A minibinder against human SETD9, edit by edit

The surface that this binder covered on human SET domain-containing protein 9 (SETD9) was built from several helical stretches and neighbouring loops. It offered a mix of aromatic rings, aliphatic side chains and polar groups, some of them positively charged. Nothing here was measured: every structure and outcome was a computed prediction.

The target sequence was: MPGRLLRGLWQRWRRYKYRFVPWIALNLSHNPRTLRYVPEESKDKVISDEDVLGTLLKVFQALFLNDFNKQSEILSMLPESVKSKYQDLLAVEHQGVKLLENRHQQQSTFKPEEILYKTLGFSVAQATSSLISAGKGVFVTKGLVPKGAVVSMYPGTVYQKYEPIFFQSIGNPFIFRCLDGVLIDGNDKGISKVVYRSCNGRDRLGPLKMSDSTWLTSEIHNPLAVGQYVNNCSNDRAANVCYQEFDVPAVFPIELKQYLPNIAYSYDKQSPLRCVVLVALRDINQGEELFSNYYTIVS

The starting binder, 105 residues long, was: SKVIVVIEGSDPLKIKEIIDRAKEIAEELGGEVYIYIELSGDRFKVYILVEGLSEEDAKRLAEEIRKIAEELGVKVYVVIKDGRSPEEVKKLARYLEKALRLLEK

Folding the sequences together gives this model.
């Protein structure tokens, strides 16, 4: 009898049962489409992690600079190596309020979706889905999304294996399951919302936020953070995006972490923060709704 | 004023009811709610912090939570503390996590 293999599987099953049993029982009886996950056959990545990182840094940097007058207090508490990247802008702010007012007046603060458009050549937003019973969806509102572009991010609290998601999972259709069993709770309501805010408050360094909590509100600062509302494809609606997992590298700029729509449930930051991006499978035209290649499948 | 609640037990449905009721009452009173949940073996430990309440509302919330816990037969600890600056709130949240783990029995 292969007792060591079976024991290993049994111990893993015992650890997982509290994550799944009440979620499965309650969700299957009320909403058969309540679990989002990445199927095993989708191991191949559409674009490199370097390309994902480059896109996120480009967008987050643009968002940061658009609101720079509010960022100077944050920079003052950071190491000189970080402040030196913005030395020219900080010097202008210190030397002349008049000059800053003139530049601010000439370059009015743009909305986040406008920054997205200026940076990537397209913009997305949530709106009522073209599917009558689906509620919200995500649309390309401006420009053209090229194949392979990062279009959106799946927001939410990130749970490592064996972390307690029990109460959050009841009646929750926004749980995304990664290939390795990491879960992301993208629900912007109820206990899920409160848990995310609690983790965000825990990790805050004075005025500097270590994650974005505005995806929980009506005024989103990271316009990519709408991925939990991307609907599944169907026979009548072919997929135009797929999910791709990405671990945030240790060298990620600390001043840009405020735009990451994900936060680890565990206070112990031993593992990299997992993010999930949505990547275009083809060119996507203005006005099109996004549909994911991977079904939300209740298992 | 701030309300700190620690809920401990092994009955997840009773604990969820206290969490939901506490959250509803706190939000009706205008408070901001923070929650952290632990599972050790078969026992749940739930830490709730409510900020932004008047002294009167904090006392009302604490009394309502104790009443609900008594009705359900669930052990809770409820403490009321004066409000502090935003930086102190962050420090308190971290210390609350640490200190409340030490109340584990």
């Amino acid at each position: 009898m292969p007792g060591r293999l079976l024991r290993g599987l049994w111990q893993r099953w015992r650890r997982y049962k509290y994550r799944f049993v009440p979620w499965i029982a309650l969700n299957l009886s009320h909403n058969p489409r309540t679990l989002r996950y990445v199927p095993e056959e989708s191991k191949d990545k559409v674009i490199s992690d370097e390309d994902v990182l480059g896109t996120l840094l480009k967008v987050f940097q643009a968002l940061f600079l658009n609101d720079f007058n509010k960022q100077s207090e944050i920079l003052s508490m950071l190491p000189e190596s970080v402040k030196s990247k913005y030395q020219d802008l900080l010097a202008v702010e210190h030397q002349g309020v008049k000059l800053l007012e003139n530049r601010h007046q000439q370059q009015s603060t743009f909305k986040p979706e406008e920054i997205l458009y200026k940076t990537l050549g397209f913009s997305v937003a949530q709106a009522t889905s073209s599917l009558i019973s689906a509620g919200k969806g995500v649309f390309v509102t401006k420009g053209l999304v090229p194949k392979g572009a990062v279009v959106s991010m799946y927001p939410g609290t990130v749970y490592q294996k064996y972390e307690p998601i029990f109460f959050q999972s009841i009646g929750n259709p926004f749980i995304f399951r990664c290939l390795d069993g990491v879960l992301i709770d993208g629900n912007d309501k109820g206990i899920s919302k409160v848990v995310y805010r609690s983790c965000n408050g825990r990790d805050r360094l004075g005025p500097l936020k270590m994650s974005d909590s505005t995806w929980l509100t009506s005024e989103i600062h990271n316009p990519l953070a709408v991925g939990q509302y991307v609907n599944n494809c169907s026979n009548d609606r072919a997929a135009n995006v797929c999910y791709q997992e990405f671990d945030v590298p240790a060298v990620f700029p600390i001043e840009l972490k405020q735009y990451l729509p994900n936060i680890a449930y565990s206070y112990d930051k031993q593992s990299p923060l997992r993010c999930v991006v949505l990547v275009a499978l083809r060119d996507i035209n203005q006005g099109e709704e996004l549909f994911s290649n991977y079904y939300t499948i209740v298992s | 004023s701030k309300v700190i609640v620690v809920i401990e037990g092994s009955d997840p449905l009773k604990i969820k009811e206290i969490i939901d009721r506490a959250k509803e009452i706190a939000e009706e009173l205008g408070g901001e709610v923070y929650i952290y949940i632990e599972l050790s073996g078969d026992r749940f430990k739930v830490y709730i912090l409510v900020e932004g309440l008047s002294e009167e509302d904090a006392k009302r919330l604490a009394e309502e939570i104790r009443k609900i816990a008594e009705e359900l037969g669930v052990k809770v600890y409820v403490v009321i503390k004066d409000g502090r600056s935003p930086e102190e709130v962050k420090k308190l949240a971290r210390y609350l996590e640490k200190a409340l783990r030490l109340l584990e029995k």

The binder's first helix lay across target Phe166, Phe167, Ile170, Gly190 and Val194. Its second strand ran past target Arg197, Ser198 and Tyr265, making backbone hydrogen bonds to each. A script chose the edits, and each variant was compared with the working design, meaning the best one up to that point.

The first variant changed binder Tyr34 to Thr, and it scored far below the start. In the second strand, the tyrosine had rested against target Arg197 and Ser198. With threonine, the binder could not be placed reliably. Threonine generally suits strands, so the likelier problem was losing the broad ring that covered those residues.

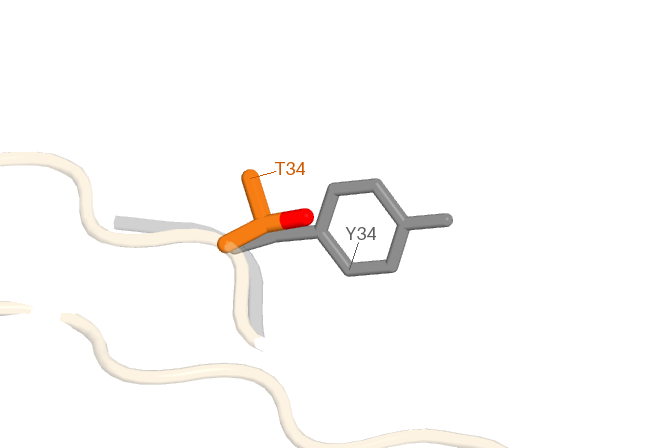
Binder Tyr34 to Thr, with the old binder overlaid on the new pose, the old side chain gray and the new one orange; target residues, blue in close-ups, were too distant to draw. These views use one predicted model apiece and draw its polar contacts as dashes; a bond that most other predictions lack is treated as absent in the text.

Binder Leu102 to Arg, in the fourth helix, left the score essentially unchanged. Neither side chain kept a lasting contact with SETD9. Elsewhere, gains and losses seemed to offset each other: binder Leu13 reached target Arg14 and Tyr18, for example, while binder Lys16 left target Ile170. Leucine stayed.

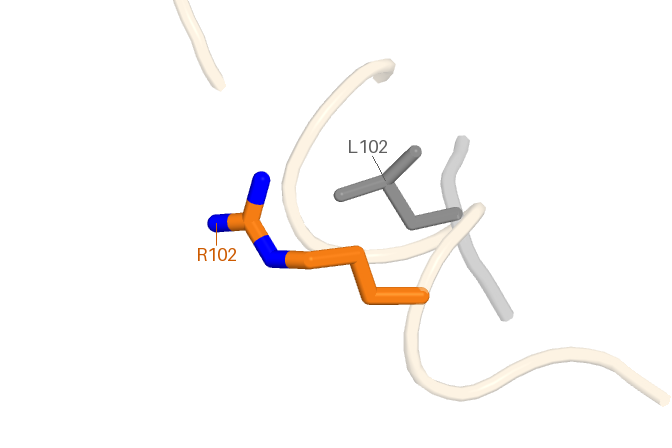
Binder Leu102 to Arg, with no target residue near enough to show.

Changing binder Leu102 to Lys was predicted to destabilize the complex, and the edit was dropped. The binder's placement became uncertain, although the leucine had held no consistent contact to lose. The contacts did not explain this, nor did charge alone, since arginine had been tolerated.

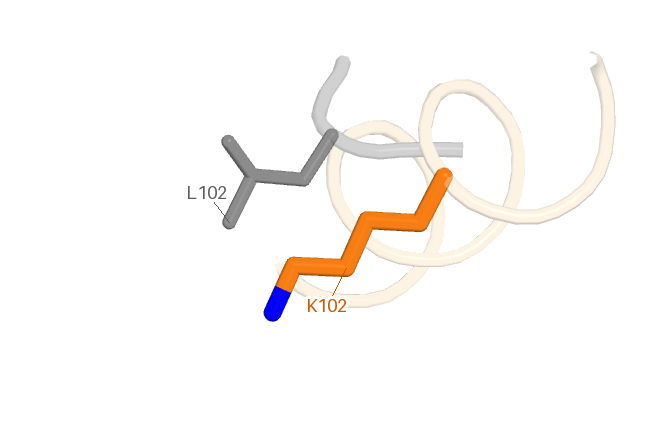
Binder Leu102 to Lys, with the old binder superimposed on the new pose and no target residue in range.

Binder Leu102 to Trp was superior by the score. The large indole ring reached target Tyr267, which leucine had not, and probably helped by burying additional surface. This variant became the working design.

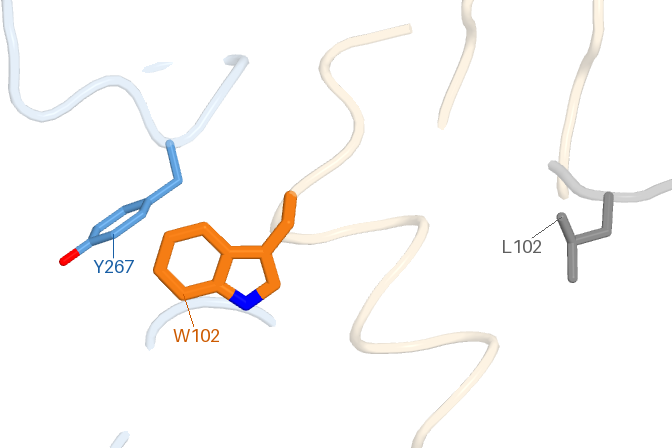
Binder Leu102 to Trp beside target Tyr267, with the old binder overlaid on the new pose.

In the second strand, binder Ile35 to Leu scored about level with the working design. The side chain traded target Val194 for Val195, and the backbone hydrogen bond to target Ser198 persisted. These nonpolar neighbours apparently accepted either isomer. Isoleucine was retained.

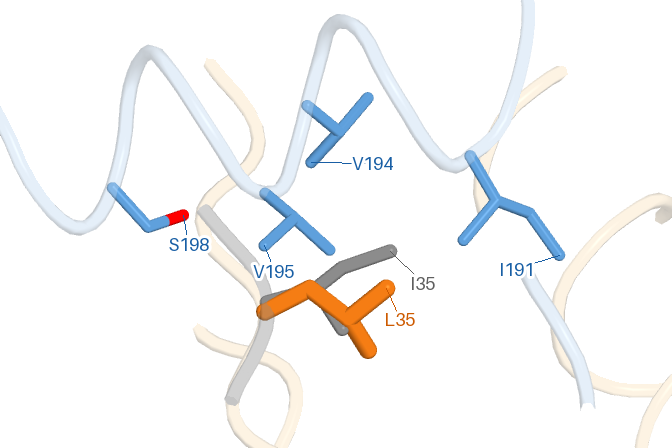
Binder Ile35 to Leu among target Ile191, Val194, Val195 and Ser198.

In the first helix, binder Lys23 to Asp made no appreciable difference to the score and was not kept. Lysine had lain against target Gly190 and Val194, whereas aspartate, in a shifted pose, only grazed Val194 and Arg197. That the charge could be reversed with so little effect suggested that lysine's amino group had contributed little.

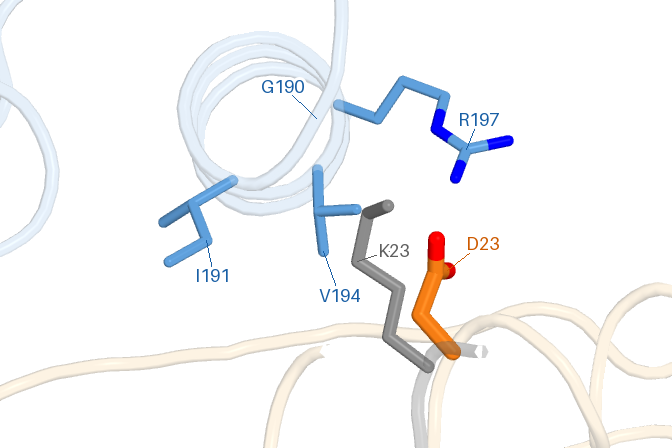
Binder Lys23 to Asp with target Gly190, Ile191, Val194 and Arg197.

Binder Lys23 to Ile brought a large predicted gain. The binder moved, and where lysine had met target Gly190 and Val194, isoleucine nestled against Ile191 and Val194. A branched hydrocarbon could plausibly cover this nonpolar patch without the cost of stripping water from a charge, as neither lysine nor aspartate could. Ile23 joined Trp102 in the working design.

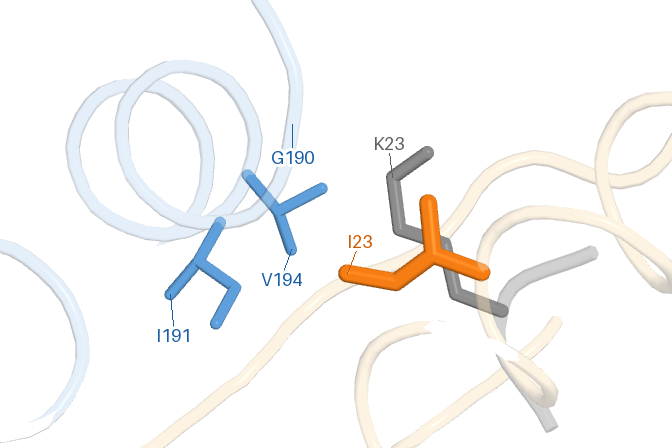
Binder Lys23 to Ile with target Gly190, Ile191 and Val194.

The next variant paired binder Pro12 to Lys with Lys105 to His, and it was probably inferior by the score. Proline had touched target Phe166; the new lysine instead lay against target Tyr18 and hydrogen-bonded to it. The histidine only brushed target Gly201 through Arg204, from a position that had lacked a regular partner. Binder Lys16 also lost target Phe167, which may have mattered, but neither edit could be singled out. Both were set aside.

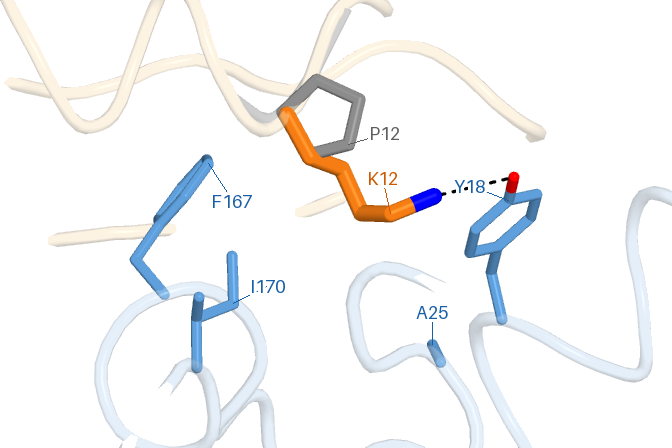
Binder Pro12 to Lys with target Tyr18, Ala25, Phe167 and Ile170, the old binder superimposed on the new pose.

Binder Ile35 to Ser together with Phe44 to Lys produced a predicted loss. The pose shifted, and serine kept the backbone hydrogen bond to target Ser198 but gave up isoleucine's contacts with Val194 and Val195. In the third strand, lysine still met target Tyr18 and Phe166 but, unlike phenylalanine, missed Phe167. Both edits put polar groups where hydrophobic ones had fitted, so either could have been responsible. Neither was carried forward.

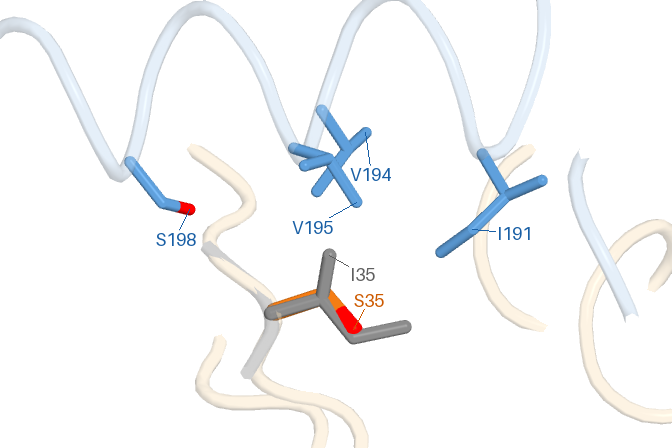
Binder Ile35 to Ser with target Ile191, Val194, Val195 and Ser198.

With binder Ile23 to Tyr and Phe44 to Tyr, the variant probably scored below the working design. In an altered pose, Tyr23 held target Val194 but lost Ile191. Binder Tyr44 gained a hydrogen bond to the backbone of target Tyr18 and kept Phe167, but lost Phe166. The new bond may not have repaid the lost packing, though the edits were not tested separately. The working design stood.

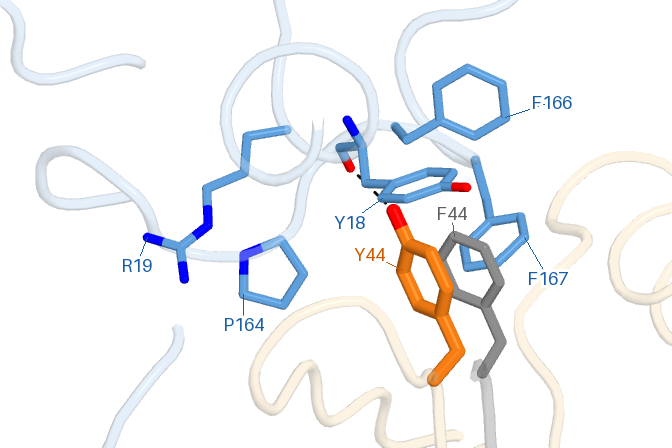
Binder Phe44 to Tyr with target Tyr18, Arg19, Pro164, Phe166 and Phe167.

Combining binder Lys16 to Arg with Phe44 to Trp was predicted to stabilize the complex. Lysine had touched target Phe167, Ile170 and Ile191; arginine let go of Ile191 but stayed on the others and hydrogen-bonded to their backbones, a role that suits its guanidinium group. Tryptophan preserved phenylalanine's contacts with target Tyr18, Phe166 and Phe167 and extended to Pro164. The benefit could have come from either edit or both, and both entered the working design.

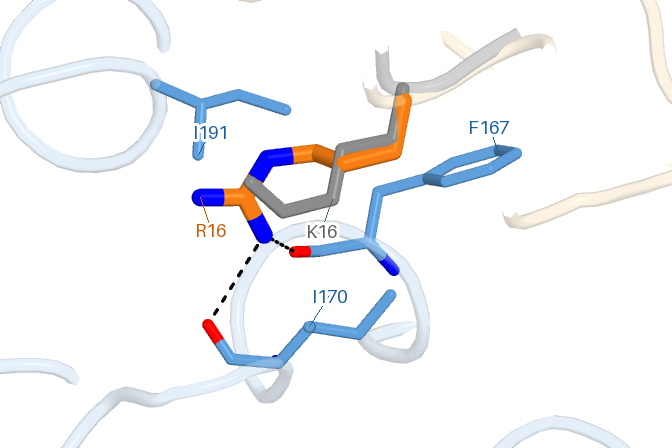
Binder Lys16 to Arg with target Phe167, Ile170 and Ile191.

A slight predicted loss followed binder Trp102 to Phe. By this stage the tryptophan sat against target Cys199 and Arg202, while phenylalanine found no lasting partner, perhaps for lack of reach. The binder also shifted, taking its Tyr34 away from target Arg197 and Ser198, so the cost may have been partly indirect. Tryptophan remained.

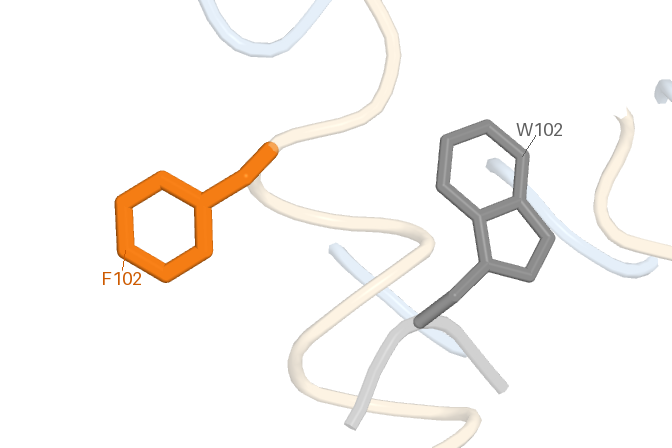
Binder Trp102 to Phe, with the old binder overlaid on the new pose and no target residue close enough to draw.

Binder Ile35 to Lys was far inferior by the score and was discarded. Isoleucine had been tucked against target Ile191, Val194 and Val195, with its backbone bonded to Ser198. With lysine, no dependable arrangement of the complex emerged. Burying a charge among those hydrocarbons was the likely obstacle, consistent with the earlier tolerance of leucine.

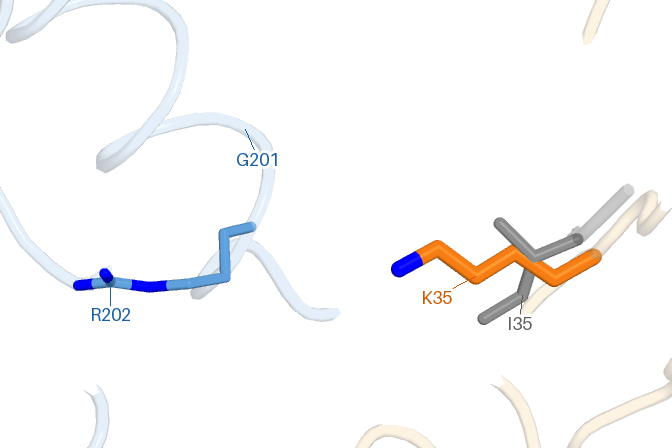
Binder Ile35 to Lys with target Gly201 and Arg202, the old binder superimposed on the new pose.

Binder Val33 to Glu scored above the working design and was adopted. Glutamate preserved valine's contact with target Val194 and its backbone hydrogen bond to Arg197, and added a salt bridge to that same arginine. The charge pairing presumably outweighed losses elsewhere, including the backbone bond from binder Ile37 to target Tyr265.

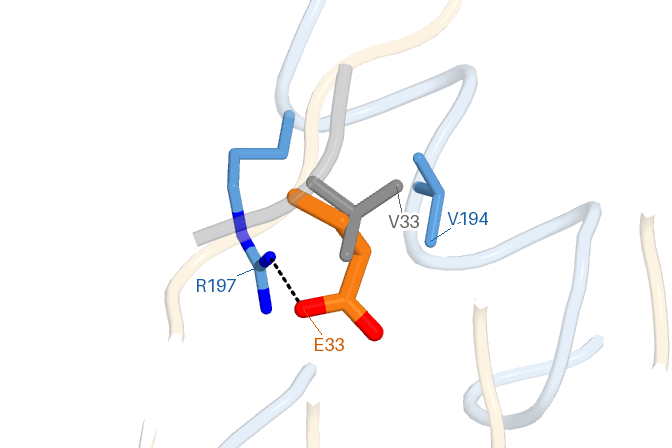
Binder Val33 to Glu with target Val194 and Arg197.

That variant was the best overall. It carried Lys16 to Arg, Lys23 to Ile, Val33 to Glu, Phe44 to Trp and Leu102 to Trp, scored far above the start, and had a confidently predicted interface.

Its sequence was: SKVIVVIEGSDPLKIREIIDRAIEIAEELGGEEYIYIELSGDRWKVYILVEGLSEEDAKRLAEEIRKIAEELGVKVYVVIKDGRSPEEVKKLARYLEKALRWLEK

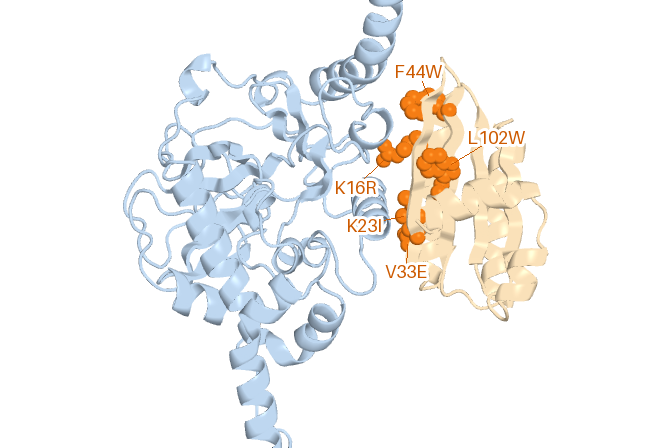
The whole final complex, with SETD9 pale blue, the binder pale orange and the side chains that differ from the start as orange spheres.

Above all, the predictions favored hydrophobic cover for two patches on SETD9. The aliphatic patch of target Ile191, Val194 and Val195 suited isoleucine at binder position 23 and isoleucine or leucine at 35. The aromatic patch of target Tyr18, Phe166 and Phe167 was covered by binder Pro12, Ile15, Ile19, Ile37 and Leu39, along with a large ring at 44. Tryptophan there was favored jointly with arginine at 16, which bonded to the target's backbone.

Around target Arg197 and Ser198, the predictions favored a strand offering backbone hydrogen bonds, with glutamate at binder position 33 and tyrosine at 34. Tryptophan was preferred at 102, although it had no persistent target contact in the final model. The clearest things to avoid were lysine at 35 and trading the ring at 34 for threonine, followed by polar replacements at 35 and 44 together and lysine at 102. Charge was best placed where it had a partner, leaving hydrocarbon side chains to cover the nonpolar surface.